Client: Which surface of the target does this antibody Fv cover? The target is the phosphocarrier protein HPr from Mycoplasmatota.

Target: MVTFSGTVIDKLGFHARPASKVAKLAAEFKSEVKIFTGEKSGNAKSIMNIMALGIKSGADFRFEITGEDENEAAKAIKDLIIAEKLILE

Starting design: VH: QVQLVQSGAEVKKPGSSVKVSCKASGYTFTDLDLSWVRQAPGQGLEYLGIINLDQGNTNYNEKFKGRVTITADKSTSTAYMELSSLRSEDTAVYYCARINSSSGGGYYYLDVWGQGTMVTVSS VL: DVVMTQSPLSLPVTLGQPASISCRSSQSFLDKYDLQLFYWFQQRPGQSPRRLIYKVSKRDSGVPDRFSGSGSGTDFTLKISRVEAEDVGVYYCMQSLDVIGTFGQGTKLEIK

A model of the two together, with the target as the first chain:
């Protein structure tokens, strides 16, 4: 299992466009991908599940990635989240 | 074989509501997201909304200003689209279509379509 | 909203000749992750739409190799190397850069 965390700096939060890209990228990997905010969690391969978490600007989140391609998935998703300016490096 | 089978054609008066059903078979209903798309006669395609069938979360096209509601019944593997406050310009064929997402296969829109449901709105 | 603009809207073609359909997006597909979000659909007369190409250039199962897709940035193209009678119909591009996708206006392909 690989994990990484971040705090959202985007003024709109973890909003629809970056959520869409994360879900679509995560679905390319065989690993399970879960996203957490506080006690809430969702399947990060589903745009609707990410949106339901309501991760606002300044909120913390955590990914948990488990599977044969977990390292590749974690790197790809983290790079995307940075490129979308959801978090700082 | 994967199938999406929709309810039959409907004729409605302006101001009323319509509820179209879409029954899925050949796969596990809650594994994939489902969408609704419409096509007015002689016109192009227009996206209505998406539902996650596991959690029931939805996202809608803002054009419909809260007139569209998408729901599902897991026990019957059936999704529903309800459009309220009908107008003549809502006359269209309404399609359900699924979003393919398999482990390592990607998340790609609208791989399998229902046969369509004609909704006619006239006085 | 992302606007998808197709050209031409009507495309009469002689059987056996090539055909080309353009789609332009109001927003640029900036990277490889964006390109996964572009599609072509075919709707034959009297039928439901059928997904033809996803990920810009990937053909769906059962789609003949005479169909090819390409593009990047704002400009995308569907090509048919040799038009057959069964290719008659309307072709739509679509983006899913947003959660709710948007379609082009459609290109009606006819045999002249």
């Amino acid at each position: 299992m690989v994990t990484f965390s971040g705090t959202v700096i985007d003024k709109l939060g973890f909003h629809a466009r970056p959520a869409s890209k994360v879900a679509k990228l995560a679905a390319e990997f065989k690993s399970e991908v879960k996203i957490f905010t506080g006690e809430k969690s969702g399947n990060a391969k589903s745009i609707m599940n990410i949106m339901a978490l309501g991760i606002k600007s300044g909120a913390d989140f955590r990914f948990e990635i488990t599977g044969e391609d977990e390292n590749e998935a974690a790197k790809a998703i983290k790079d995307l989240i940075i490129a979308e300016k959801l978090i700082l490096e | 074989q994967v199938q999406l089978v929709q309810s039959g054609a409907e004729v409605k008066k302006p101001g009323s509501s319509v509820k179209v059903s879409c029954k899925a078979s050949g796969y596990t209903f809650t594994d994939l997201d489902l969408s609704w798309v419409r096509q007015a006669p002689g016109q192009g395609l227009e996206y209505l909304g998406i539902i996650n069938l596991d959690q029931g979360n939805t996202n809608y096209n803002e054009k419909f200003k809260g007139r569209v509601t998408i729901t599902a019944d897991k026990s019957t593997s059936t999704a529903y689209m309800e459009l309220s406050s009908l107008r003549s310009e809502d006359t269209a064929v309404y399609y359900c279509a699924r979003i393919n997402s398999s482990s390592g296969g990607g998340y790609y829109y609208l791989d399998v379509w229902g046969q369509g449901t004609m909704v006619t709105v006239s006085s | 909203d992302v606007v998808m603009t197709q050209s031409p809207l009507s495309l009469p073609v002689t059987l056996g000749q090539p055909a080309s359909i353009s789609c332009r997006s109001s927003q640029s597909f900036l990277d490889k992750y964006d390109l996964q979000l572009f599609y072509w659909f075919q709707q034959r007369p009297g039928q439901s739409p059928r997904r033809l190409i996803y990920k810009v250039s990937k053909r769906d199962s059962g789609v003949p190799d005479r169909f090819s897709g390409s593009g990047s940035g704002t400009d995308f193209t569907l090509k048919i190397s040799r038009v057959e009678a069964e290719d008659v119909g309307v072709y739509y591009c679509m983006q899913s850069l947003d959660v709710i996708g948007t379609f082009g206006q459609g290109t009606k392909l006819e045999i002249k």

Consultant: A mostly helical face. The heavy chain covers target I47 and M48, the light chain lies along target R17, K21 and L25, and both reach target K24. Every structure here is computed, and every outcome reflects a model's assessment of the interface, not a measurement. Numbering runs sequentially along each chain, and binder residues are always marked heavy or light.

Client: What does heavy Q55N/G106S do?

Consultant: It is predicted to bind worse than the start, our incumbent. Heavy N55 turns a faint contact with target N49 into a hydrogen bond, but heavy S106 lacks the glycine's backbone bond to target A27, and the binding orientation changes. The loop may need glycine's flexibility there.

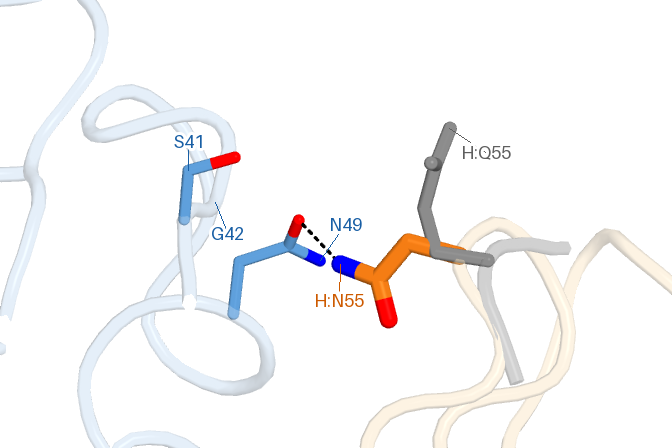
Heavy Q55N near target S41, G42 and N49, with the old side chain gray, the new one orange and target residues blue. In every panel, a dashed line is a polar contact in that particular model; only those that persist from model to model count as bonds in the text.

Client: And heavy N57Y/G104I?

Consultant: Predicted affinity is about unchanged, so the incumbent stays. In a different orientation, heavy Y57 leaves target M48, rests against K40, A52 and L53, and bonds to the S41 backbone. Heavy I104 loses the glycine's backbone bond to target F29, perhaps offsetting those gains.

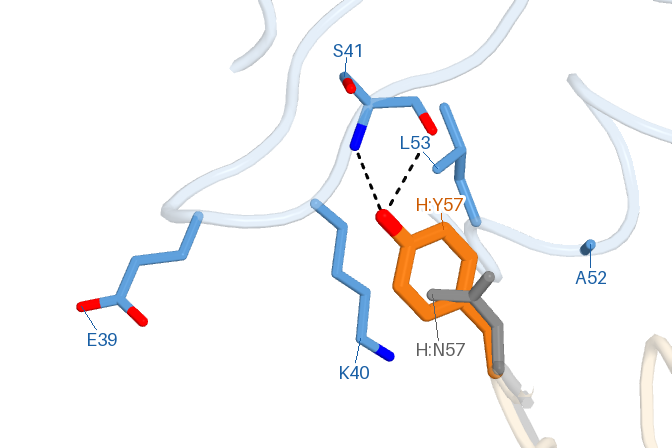
Heavy N57Y near target K40, S41, A52 and L53.

Client: What about light Y33V/V99M?

Consultant: It scores below the incumbent. Light Y33 covers target L25 and L80, and light V99 meets target A16 and I47. The variant cannot be placed reliably, so what replaces those contacts is unknown.

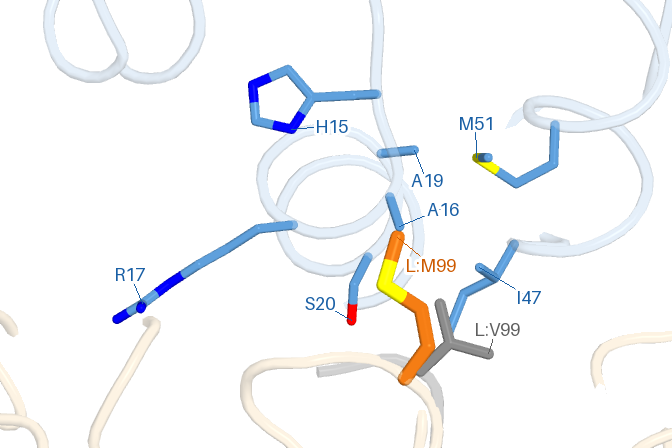
Light V99M, overlaid on the incumbent's pose, near target A16, I47 and M51.

Client: How does heavy N59T/S102D fare?

Consultant: It is predicted to bind far worse. In the incumbent, heavy N59 lies against target M48 and heavy S102 grazes target A27. With no dependable model of the new complex, contacts cannot explain the drop.

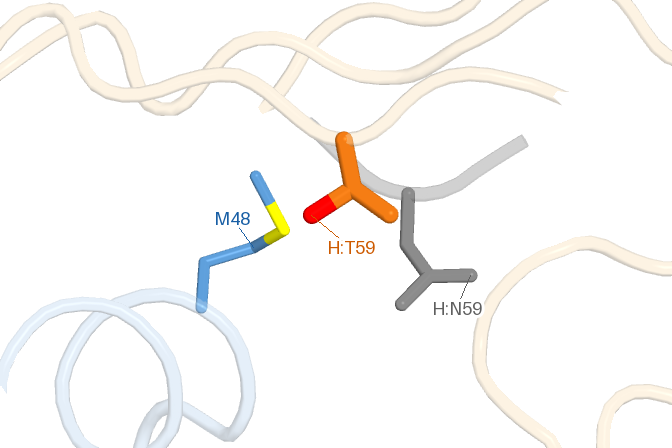
Heavy N59T beside target M48.

Client: What happens with heavy G104Y/Y108W?

Consultant: Predicted affinity decreases. Heavy Y104 makes no lasting contact, heavy W108 loses the tyrosine's hydrogen bond to target E28, and the loop's backbone bonds to target A27 and F29 disappear. The added bulk may hold the loop away.

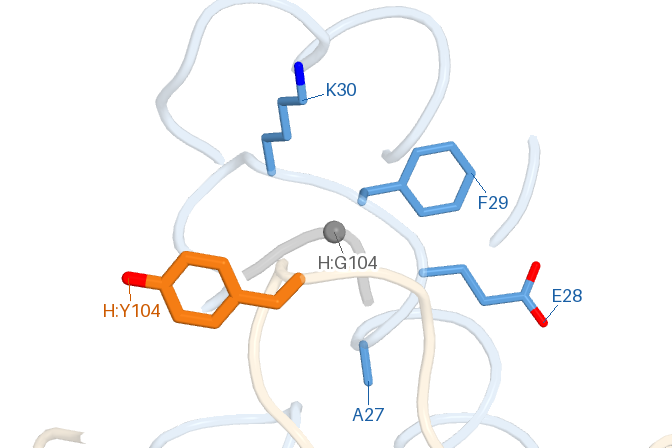
Heavy G104Y near target A27, E28, F29 and K30.

Client: And heavy S103A/Y107D?

Consultant: That pair is computed to be unfavorable. Heavy A103 has no hydroxyl to bond with the target K30 backbone, and heavy D107 only brushes target K24, where the ring covers both K24 and I47. The binder shifts, and neighboring loop hydrogen bonds are lost.

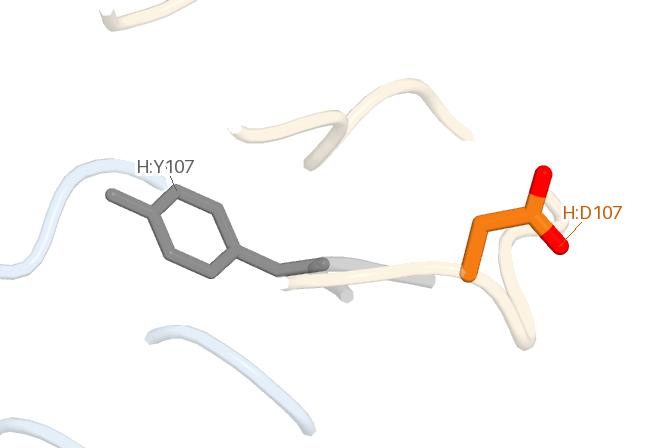
Heavy Y107D, with no target residue near enough to draw.

Client: What about heavy N100F with light Q36L?

Consultant: This design is predicted to bind better and becomes the incumbent. Light Q36 only skims target K24 and E28, whereas leucine finds a nonpolar partner in target L25. Heavy position 100 has no stable contact before or after. Heavy D33 and N57 gain contacts with target M48, although heavy G104 and Y108 lose hydrogen bonds. Either edit could be responsible.

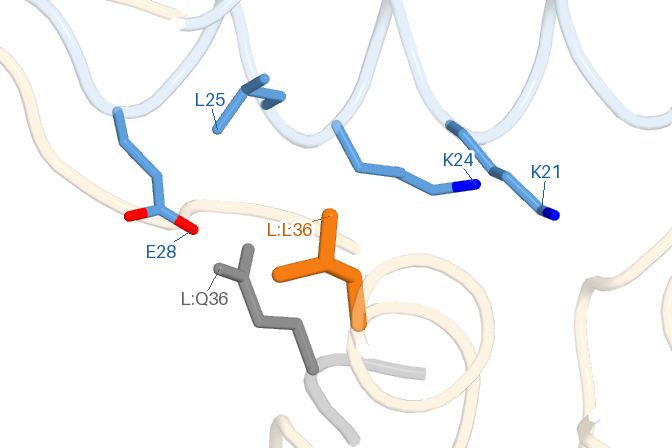
Light Q36L near target K21, K24, L25 and E28.

Client: How does heavy D33L with light L37D compare?

Consultant: It scores below the new incumbent. Heavy L33 forfeits the aspartate's hydrogen bond to target S46 and most of its contact with M48. Light D37 forms a salt bridge with target K24 but gives up the leucine's contacts with S20 and K21. The charge pair apparently cannot cover those losses.

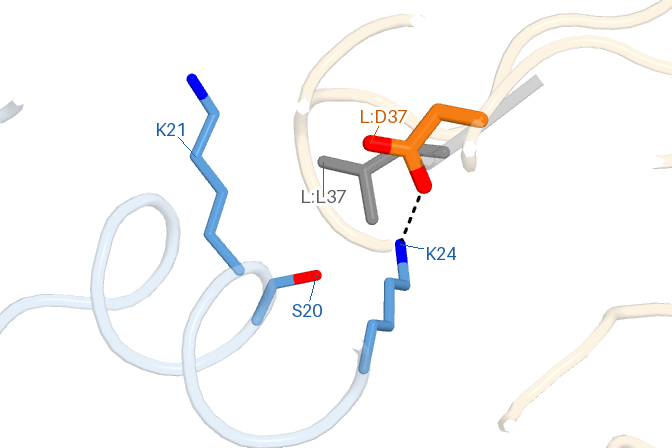
Light L37D near target S20, K21 and K24.

Client: And heavy D33Y/Y109N?

Consultant: Predicted affinity decreases sharply. The edits remove the carboxylate that bonds to target S46 and a ring lying against target K24. Either loss could matter, but the variant's placement is too uncertain to tell.

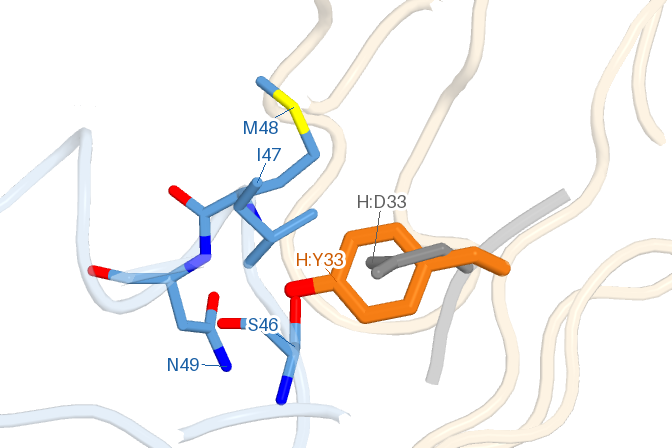
Heavy D33Y, overlaid on the incumbent's pose, near target S46, I47, M48 and N49.

Client: What comes of light Y33K/L37T?

Consultant: It is predicted to bind more weakly. Light Y33 spans target K21, L80 and A83, while the lysine meets just L25. Light T37 keeps target K24 but loses S20 and K21. Broad, largely nonpolar side chains seem to suit this patch.

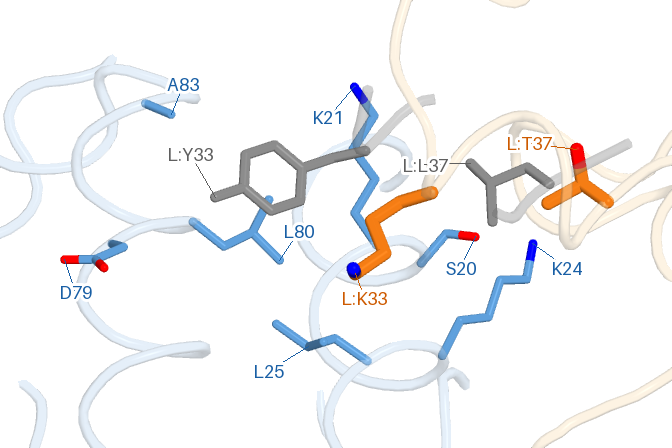
Light Y33K/L37T near target S20, K21, K24, L25, L80 and A83.

Client: What about heavy F29L with light V99I?

Consultant: Predicted affinity increases, and both edits carry forward. Light V99 touches only target I47 in the incumbent, while isoleucine, one carbon larger, also reaches A16 and M51. Fuller hydrophobic packing is a plausible cause. Heavy position 29 stays off the target, but nearby heavy D31 gains a hydrogen bond to target N49, so an indirect contribution is possible.

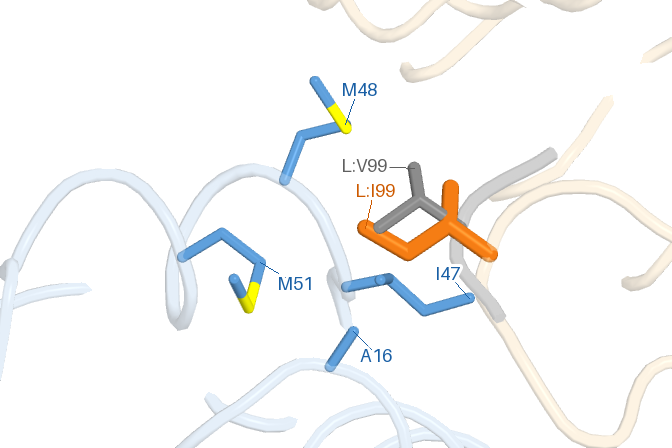
Light V99I near target A16, I47, M48 and M51.

Client: And heavy F100N/Y109G?

Consultant: It is computed to be unfavorable. In this incumbent, heavy F100 sits against target N43, K45 and S46, and asparagine hardly reaches that patch. Heavy Y109G removes a ring from target K24, and heavy Y107 loses its contact there too.

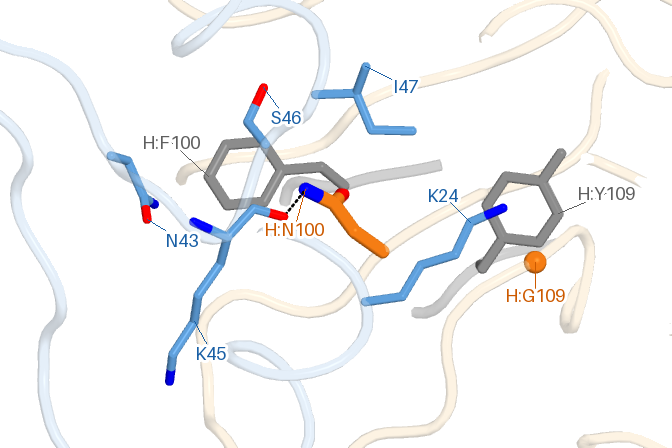
Heavy F100N/Y109G near target K24, N43, K45 and S46.

Client: How does heavy D31E with light D34L do?

Consultant: It is predicted to bind far more weakly. The longer heavy E31 bonds to target N43 instead of N49, and heavy D33 loses target S46 and M48. Light L34 still touches target K21 but cannot form the aspartate's salt bridge. Both the reach and the charge of these aspartates may matter.

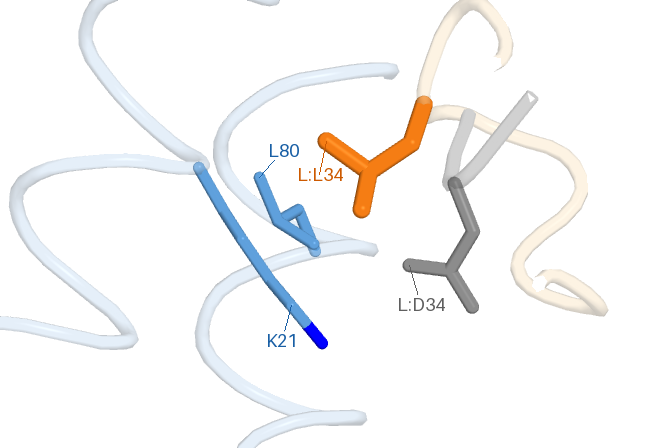
Light D34L near target K21 and L80.

Client: What does heavy Q55N/F100Y give?

Consultant: It scores below the incumbent. Heavy position 55 grazes target N49 and A52 either way, while heavy Y100 loses the phenylalanine's contacts with target N43, K45 and S46. The hydroxyl may fit poorly, though heavy Q55N also appears in an earlier unfavorable pair and could share the blame.

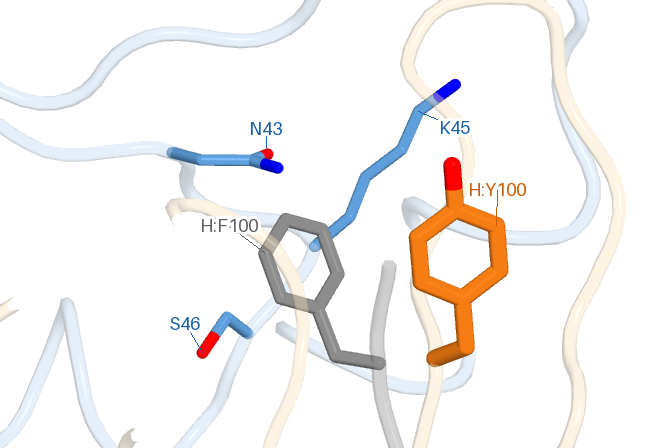
Heavy F100Y near target N43, K45 and S46.

Client: And heavy I99E/G105S?

Consultant: It is predicted to bind more tightly and becomes the incumbent. Neither original residue holds a target contact, nor does heavy S105, and heavy E99 only skims target K24 and I47. Light Y33 and L37 pick up target K21 and S20 respectively, while light S96 loses hydrogen bonds. Attraction between the glutamate and target K24 might help, but the contacts do not clearly explain the gain.

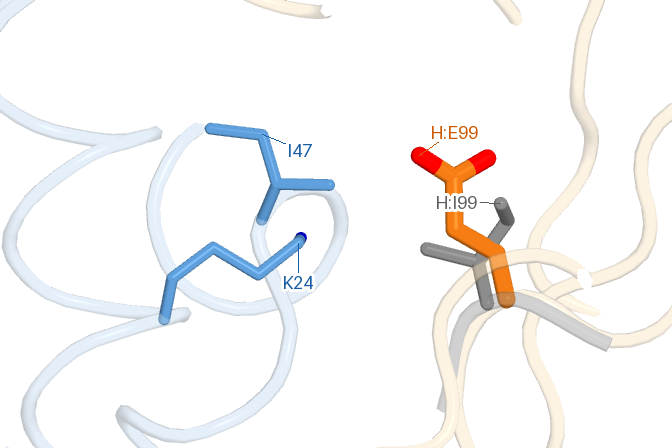
Heavy I99E near target K24 and I47.

Client: Which design comes out best overall?

Consultant: That one, which is predicted to bind far better than the start. It carries heavy F29L/I99E/N100F/G105S and light Q36L/V99I.

Final design: VH: QVQLVQSGAEVKKPGSSVKVSCKASGYTLTDLDLSWVRQAPGQGLEYLGIINLDQGNTNYNEKFKGRVTITADKSTSTAYMELSSLRSEDTAVYYCAREFSSSGSGYYYLDVWGQGTMVTVSS VL: DVVMTQSPLSLPVTLGQPASISCRSSQSFLDKYDLLLFYWFQQRPGQSPRRLIYKVSKRDSGVPDRFSGSGSGTDFTLKISRVEAEDVGVYYCMQSLDIIGTFGQGTKLEIK

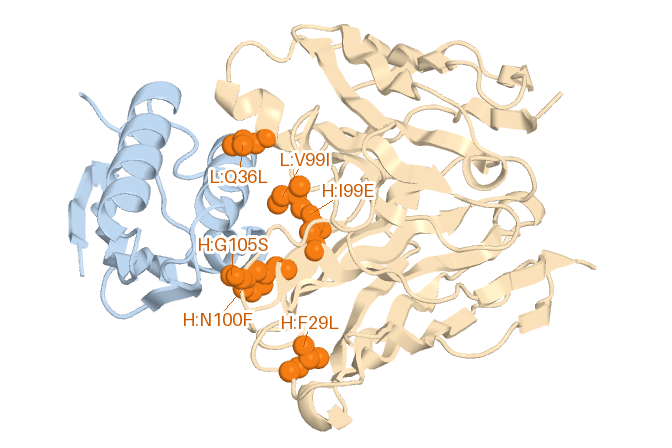
The final complex, with the target pale blue, the binder pale orange and side chains that differ from the start as orange spheres.

Client: So what does this target want from a binder?

Consultant: The predictions favor nonpolar packing bordered by well-placed polar groups, though paired edits leave each individual preference an inference. Aliphatic side chains suit light L36 against target L25, light L37 against target S20 and K24, and light I99 against target A16, I47 and M51. Aromatic rings suit heavy F100 over target N43, K45 and S46, heavy Y107 and Y109 along target K24, and light Y33 across target K21, L80 and A83. Heavy D33, I50, N52 and N57 surround target M48.

Among polar contacts, they favor short carboxylates at heavy D31 and D33, bonding to target N49 and S46, and at light D34, pairing with target K21. Light D98 and K55 add modelled salt bridges to target R17 and E28.

The predictions argue against replacing the aspartates at heavy 31, heavy 33 and light 34, shrinking the contacting rings, or making light L37 polar, even to gain a salt bridge. Extra bulk at heavy G104 brings no predicted benefit.